The target is a flagellar FlaF family protein from Haematospirillum.

Target sequence: MSARTLSETCEGEALALFLVSDAISLAEEKGDQALMDAAIEKNLDIWLTVKAHCITGSTIFPQHIRNNLMALADYVSRETALIMQGNGGNRSRSLAAINLQIAEGLLESVRNSEVSNDNALENSEKEMHGTLEDSAVH

Starting binder sequence: MELLEMYRRRMERSGEPLSQEDFEDLALEFAAQGDEEMLRIAEEAIAEGTPEARAEAFDRLEEVARRRSQ

Modelled complex:
């Protein structure tokens, strides 16, 4: 697997995260449950794909970044289940915020890949520190 | 930055039209925005289901965005 192909995959994930983050925010502002359900389901699909790439090593990131992304994917899965059970509220806003921070980090990593590709994502994870607690183990 | 510009640069690097999944993501965003014009363009490309339809549709999306920014 070439580094260019992995970088293109990373960029695609970031763009998808950015789009779905915006869709989640708009659906919440409008109170549109059909849009919220569609956006939250798409968001989970994206994160499961990110997790799969981390598990298989089909990514440009070292193991400690992959561990953090997998923990985030697990957190997203749990929050999505709660939203779909009717316990939405502020949960959707938290998911949208996580997506934006990770998408920005992924895009910066792609842009910087000729020098160092994990600095930008690592900074985004640090900015989310209080939400993730380094593990999102719960 | 402008989302369509990011997709355009990705296409230029890859040499391939946007995927069906990319257009489904765009359609969801346009629906969330209430942007019926852009949503219709994306949905027509999704329904046609060919790379050629997606390439043409993306050009139309960019034209709409350019027109609106002027």

All structures described here are computed models of the binder with its target, and the binding outcomes are predictions drawn from them, not measurements.

## Trial 1: Positions 6, 32 and 33

Together, M6W, A32L and Q33H are predicted to impair binding severely. In the parent sequence, binder Met6 touches target Leu15 and Leu107, while Ala32 and Gln33 meet target Leu26. Ala32 also lies against target Ala23 and forms a backbone hydrogen bond to target Lys30. The larger side chains may crowd these sites, but the variant cannot be placed reliably, and no single mutation can be blamed.

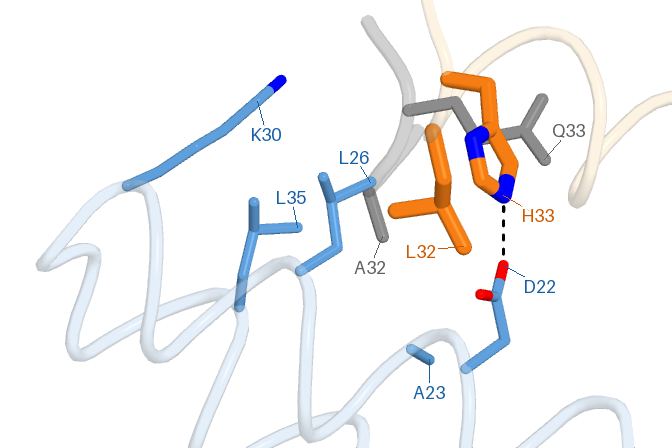
A32L and Q33H near target Ala23, Leu26 and Lys30, with old side chains in gray, new ones in orange and target residues in blue. Throughout, dashed lines are the polar contacts of just the one model drawn; the discussion ignores those that don't recur across predictions.

## Trial 2: Positions 25, 28 and 29

D25K, L28I and E29L are predicted to impair binding greatly. Binder Asp25 originally forms a salt bridge with target Lys42, Leu28 rests against target Ala23, Ala39 and Lys42, and Glu29 contacts target Leu19 and Asp22. Lysine at position 25 would turn attraction into repulsion, a plausible cause that the uncertain model cannot confirm.

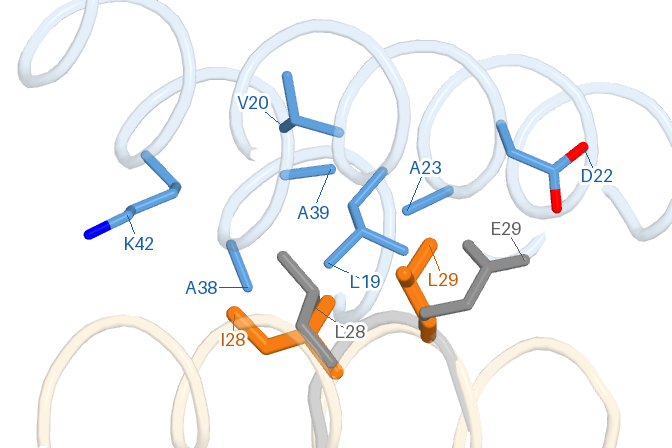
E29L and L28I, overlaid on the parent's pose, near target Leu19, Asp22, Ala23 and Lys42.

## Trial 3: Positions 7, 10 and 29

Combining Y7L, R10H and E29Y is predicted to impair binding. The parent's Tyr7 covers target Leu15 and Leu19, and its Arg10 touches target Glu11. Shorter replacements might loosen the hold of the binder's first helix, although no dependable complex emerges to show this or to reveal the effect of Tyr29.

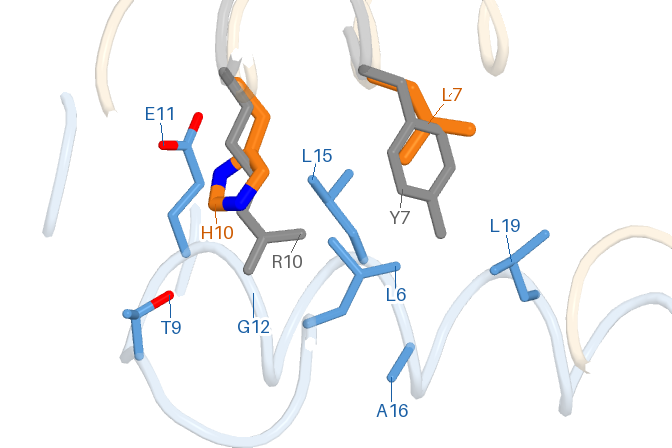
R10H and Y7L beside target Glu11, Leu15 and Leu19.

## Trial 4: Position 27

A27I alone is predicted to impair binding sharply. Binder Ala27 has no lasting contact with the target, and the variant's position is unresolved, so contacts do not explain the loss. A bulky, β-branched residue may disturb the binder's own helix packing.

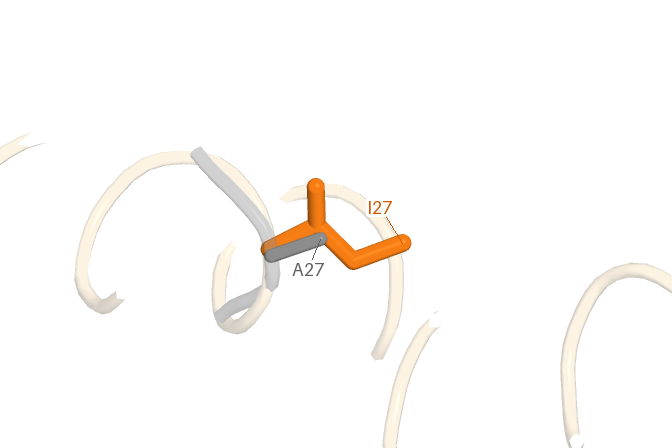
A27I overlaid on the parent's pose, with no target residue near enough to draw.

## Trial 5: Position 25

D25L is predicted to improve binding. Binder residue 25 gives up its salt bridge to target Lys42 and instead lies against that lysine and target Ala16. The site probably suits leucine because lysine's long hydrocarbon stem offers a nonpolar surface, while binder Glu24 takes over the charge pairing. Binder Arg10 also gains a salt bridge to target Glu11 and a hydrogen bond to the backbone of target Glu8. Binder Leu26 loses target Leu19, and Glu29 loses its hydrogen bond to the backbone of target Ala23. The variant becomes the parent sequence.

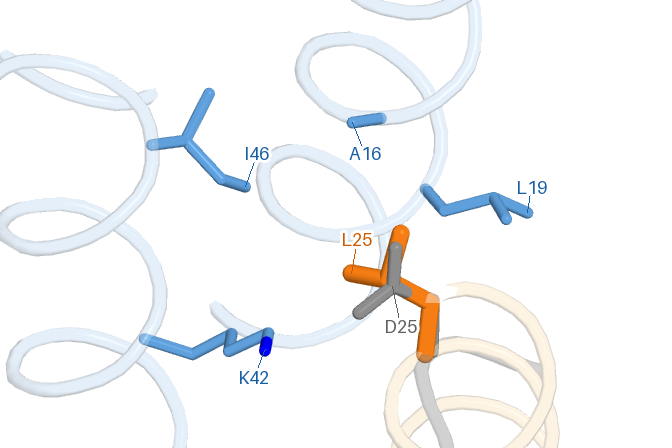
D25L among target Ala16, Leu19, Lys42 and Ile46.

## Trial 6: Positions 7, 24 and 32

With Y7L, E24S and A32I, the changes are predicted to impair binding markedly. They remove the binder's Tyr7 ring from target Leu15 and Leu19, take away the acid paired with target Lys42, and add bulk where Ala32 meets target Ala23, Leu26 and Leu35. Any of these could contribute, and the models offer no trustworthy arrangement to separate them.

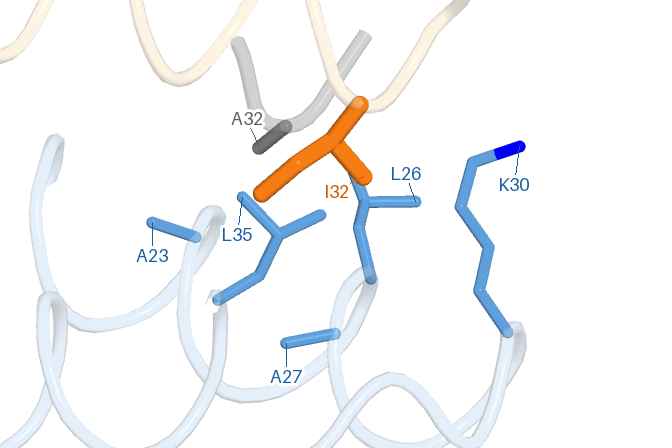
A32I near target Ala23, Leu26, Lys30 and Leu35.

## Trial 7: Positions 13, 24 and 34

The set R13Y, E24N and G34D is predicted to impair binding substantially. Neutral replacements cannot keep the salt bridges from binder Arg13 to target Glu11 and from binder Glu24 to target Lys42. Binder Gly34 only grazes target Lys30, but its flexibility may matter to its loop. These remain inferences, since the variant finds no clear placement.

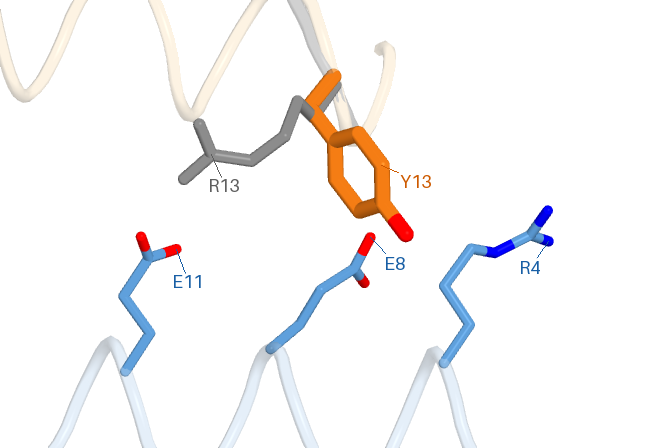
R13Y, overlaid on the parent's pose, near target Arg4, Glu8 and Glu11.

## Trial 8: Positions 13, 24 and 32

R13E, E24A and A32G are likewise predicted to impair binding severely. The same salt bridges are forfeited, and binder Glu13 would now bring a like charge toward target Glu11. Glycine also strips away the methyl group that binder Ala32 presents to the target. How the variant would sit is uncertain.

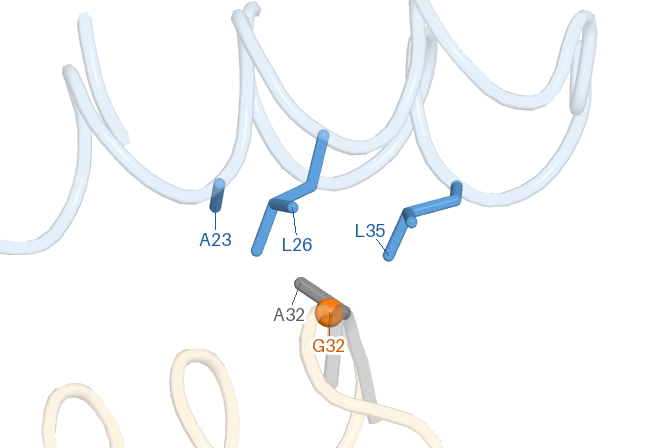
A32G, overlaid on the parent's pose, facing target Ala23, Leu26 and Leu35.

## Trial 9: Positions 3, 10 and 29

L3F, R10I and E29Y are predicted to improve binding greatly. Binder Phe3 keeps the contact with target Leu19. Ile10 exchanges arginine's polar interactions for packing against target Arg4 and Glu11. Tyr29 retains the contacts with target Leu19 and Asp22 without placing a negative charge beside that aspartate, which plausibly helps. Since E29Y also appears in trial 3, it does not guarantee a gain.

Elsewhere, binder Ser14 and Asp22 engage target Arg4, the latter through a salt bridge. Binder Glu21 forms a backbone hydrogen bond to target Lys42, and the Glu24 salt bridge disappears. The credit cannot be divided, and all three mutations pass into the parent sequence.

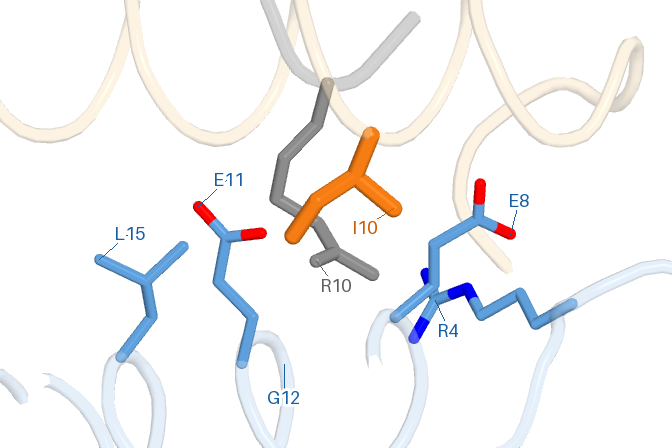
R10I among target Arg4, Glu8, Glu11 and Leu15.

## Trial 10: Positions 10, 16 and 32

Introducing I10L, E16D and A32G is predicted to impair binding considerably. Binder Leu10 keeps target Arg4 but trades Glu11 for Glu8, and binder residue 16 leaves target Ala3 to hydrogen-bond with target Ser2. Gly32 retains the backbone bond to target Lys30 but loses the packing against Ala23, Leu26 and Leu35. That emptied space is a likely contributor, though it is not tested alone.

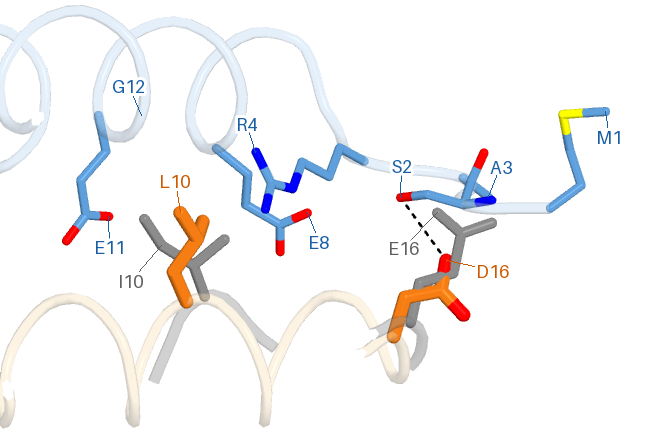
I10L and E16D near target Ser2, Ala3, Arg4, Glu8 and Glu11.

## Trial 11: Positions 3, 10 and 13

F3V, I10Y and R13K are predicted to impair binding. Binder Val3 still touches target Leu19, and Lys13 keeps the salt bridge to target Glu11 while losing contact with Glu8. Tyr10 spreads from target Arg4 to Leu15 and hydrogen-bonds to Arg4 and the Glu8 backbone. A broader footprint thus need not predict tighter binding, and the smaller residues at positions 3 and 13 may offset it.

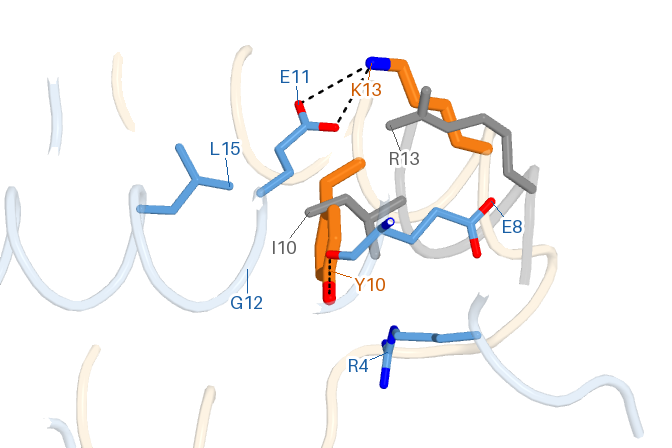
I10Y and R13K beside target Arg4, Glu8, Glu11 and Leu15.

## Trial 12: Positions 7, 28 and 33

Y7N, L28Y and Q33Y are predicted to impair binding heavily, leaving no credible docking arrangement. Asparagine is a small, polar substitute for binder Tyr7 on the target's leucines. Binder Leu28 sits against target Ala23, Ala38, Ala39 and Lys42, where a ring may not fit. The effect of replacing binder Gln33 beside target Leu26 is unknown.

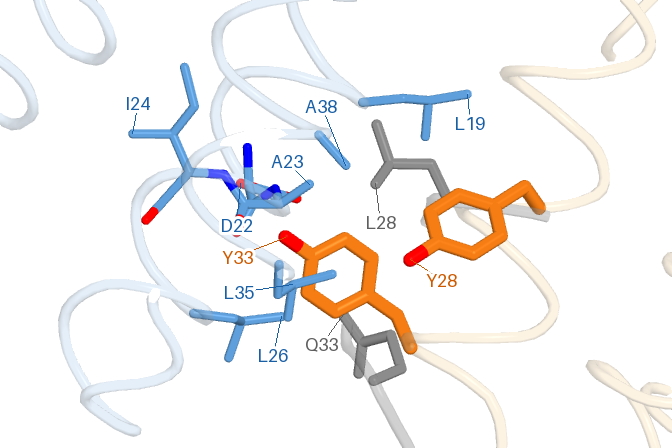
L28Y and Q33Y, overlaid on the parent's pose, near target Ala23, Leu26, Leu35 and Ala38.

## Trial 13: Position 6

On its own, M6Y is predicted to impair binding. Binder Met6 reaches both Leu15 and Leu107 of the target, whereas tyrosine touches only Leu15. In this parent sequence, the flexible methionine appears to span the two leucines better than a rigid ring.

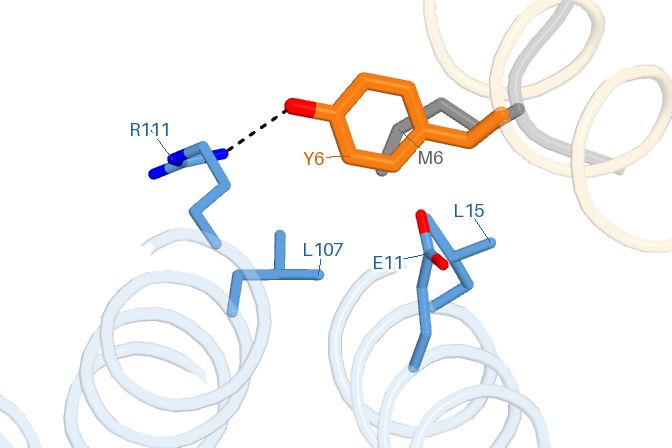
M6Y near target Glu11, Leu15 and Leu107.

## Trial 14: Positions 22, 29 and 32

D22I, Y29W and A32L are predicted to impair binding drastically. Isoleucine cannot maintain the salt bridge from binder Asp22 to target Arg4, and the other mutations enlarge residues already in contact with the target. Lost charge pairing and crowding are both plausible, but the modeled complex is too uncertain to distinguish them.

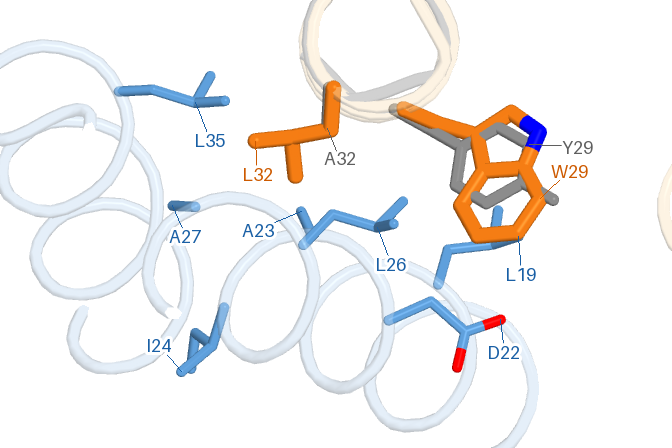
A32L and Y29W, overlaid on the parent's pose, near target Leu19, Asp22, Leu26 and Leu35.

## Trial 15: Positions 14, 18 and 23

S14T, L18P and F23M are predicted to impair binding strongly. Binder Ser14 rests against target Arg4, which threonine only brushes, and Pro18 loses leucine's faint contact with the same arginine. The backbone bond from binder Glu21 to target Lys42 also vanishes. Neither residue at binder position 23 steadily contacts the target, so a change in the binder's own shape may contribute.

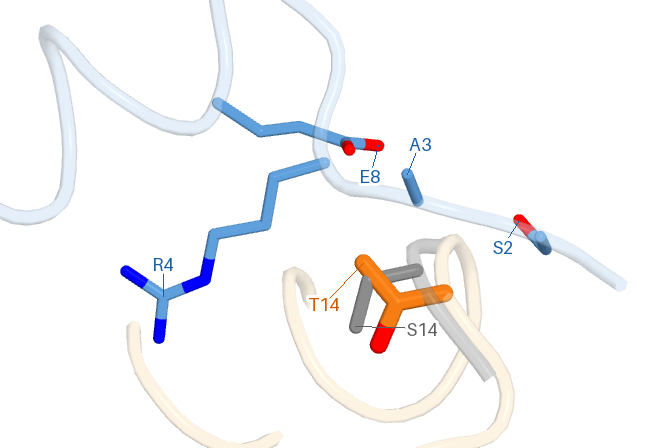
S14T beside target Ser2, Arg4 and Glu8.

## Trial 16: Positions 6, 21 and 22

The combination of M6Y, E21D and D22E is predicted to improve binding. Binder Tyr6 again touches target Leu15 without Leu107, Asp21 loses the backbone bond to target Lys42, and Glu22 preserves the salt bridge to target Arg4. Because M6Y is unfavorable alone, the gain seems to depend on one or both acidic substitutions, possibly acting with the tyrosine. The longer Glu22 might reach the arginine more comfortably, but the contacts show no clear cause. All three are carried forward.

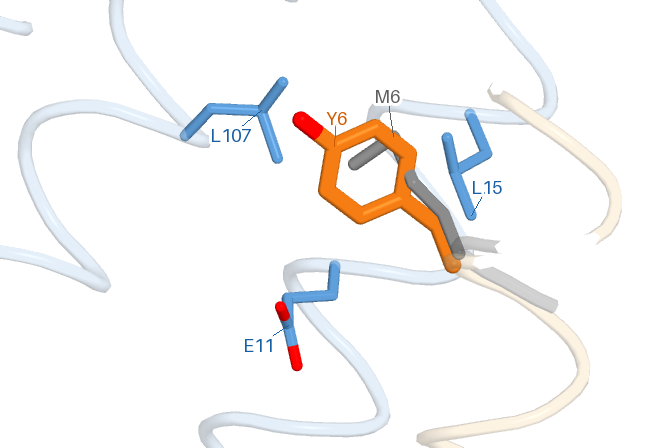
M6Y beside target Glu11, Leu15 and Leu107.

## Trial 17: Positions 16, 18 and 28

E16Q, L18V and L28I are predicted to leave binding essentially unchanged. Binder residue 16 shifts from target Ala3 to Met1, Val18 no longer reaches target Arg4, and Ile28 loses target Ala23 while keeping its other neighbors. Binder Tyr6 gains interactions with target Arg4, Glu8 and Glu11, perhaps balancing contacts lost by binder Tyr7, Ile10 and Ser14. The parent sequence is retained.

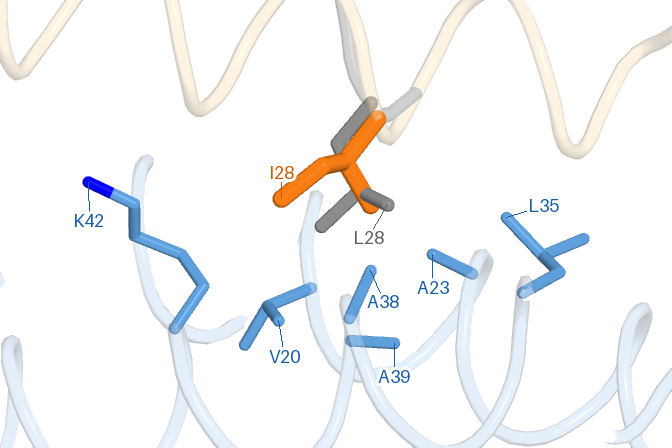
L28I near target Ala23, Ala38, Ala39 and Lys42.

## Trial 18: Position 33

Q33R is predicted to make little difference to binding. Glutamine and arginine both lie against target Leu26, suggesting that the contact relies on the hydrocarbon stem they share. The binder keeps Gln33.

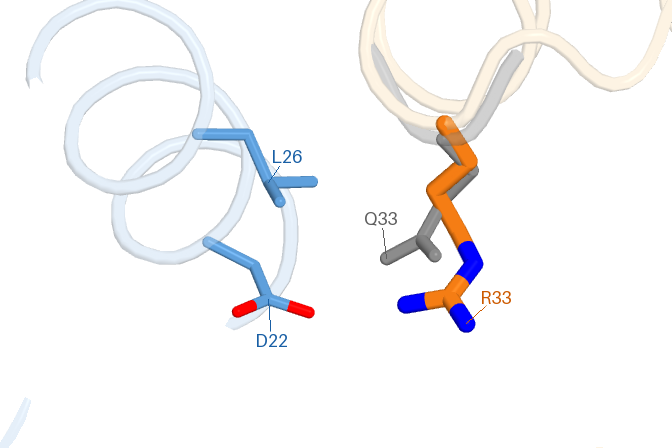
Q33R beside target Asp22 and Leu26.

## What the target favors

The best design is the variant from trial 16, which carries L3F, M6Y, R10I, E21D, D22E, D25L and E29Y. Its interface is modeled with confidence, and it is predicted to bind far better than the starting binder.

Final binder sequence: MEFLEYYRRIMERSGEPLSQDEFELLALYFAAQGDEEMLRIAEEAIAEGTPEARAEAFDRLEEVARRRSQ

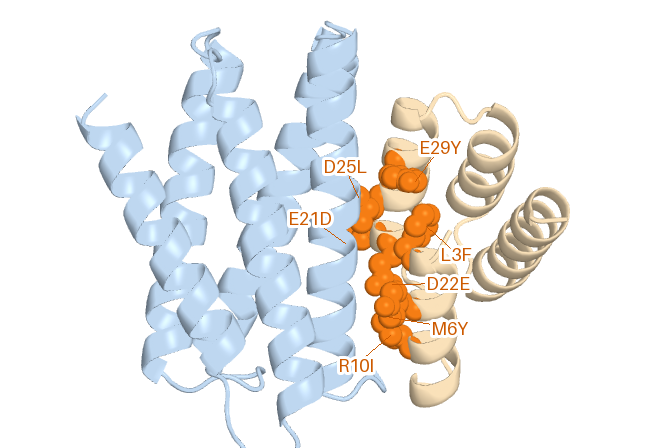
The final complex, with the target in pale blue, the binder in pale orange and the side chains that differ from the start as orange spheres.

The predictions favor nonpolar coverage of the target's helical face. Aromatic residues at binder positions 3, 6, 7 and 29 cover target Leu15 and Leu19, although Tyr6 is favored only alongside other changes. Leucine at binder position 25, against target Ala16, Leu19, Val20 and Lys42, is the one gain traced to a single mutation. Binder position 28 suits a medium aliphatic side chain against the target's alanines, and position 32 suits alanine beside target Ala23, Leu26 and Leu35. Position 33 accepts glutamine or arginine.

Toward the target's N-terminus, the models favor complementary charges, with binder Glu22 paired to target Arg4 and binder Arg9 to target Glu11. Binder Ile10 and Ser14 add packing against target Arg4, and binder Arg13 against target Glu8.

The predictions argue against isoleucine at binder position 27, even though it lies outside the interface. They also discourage replacing binder Tyr7 with smaller residues, enlarging or shrinking Ala32, and setting like charges against target Glu11, Asp22 or Lys42, though these warnings rest on mutations tested only in combination.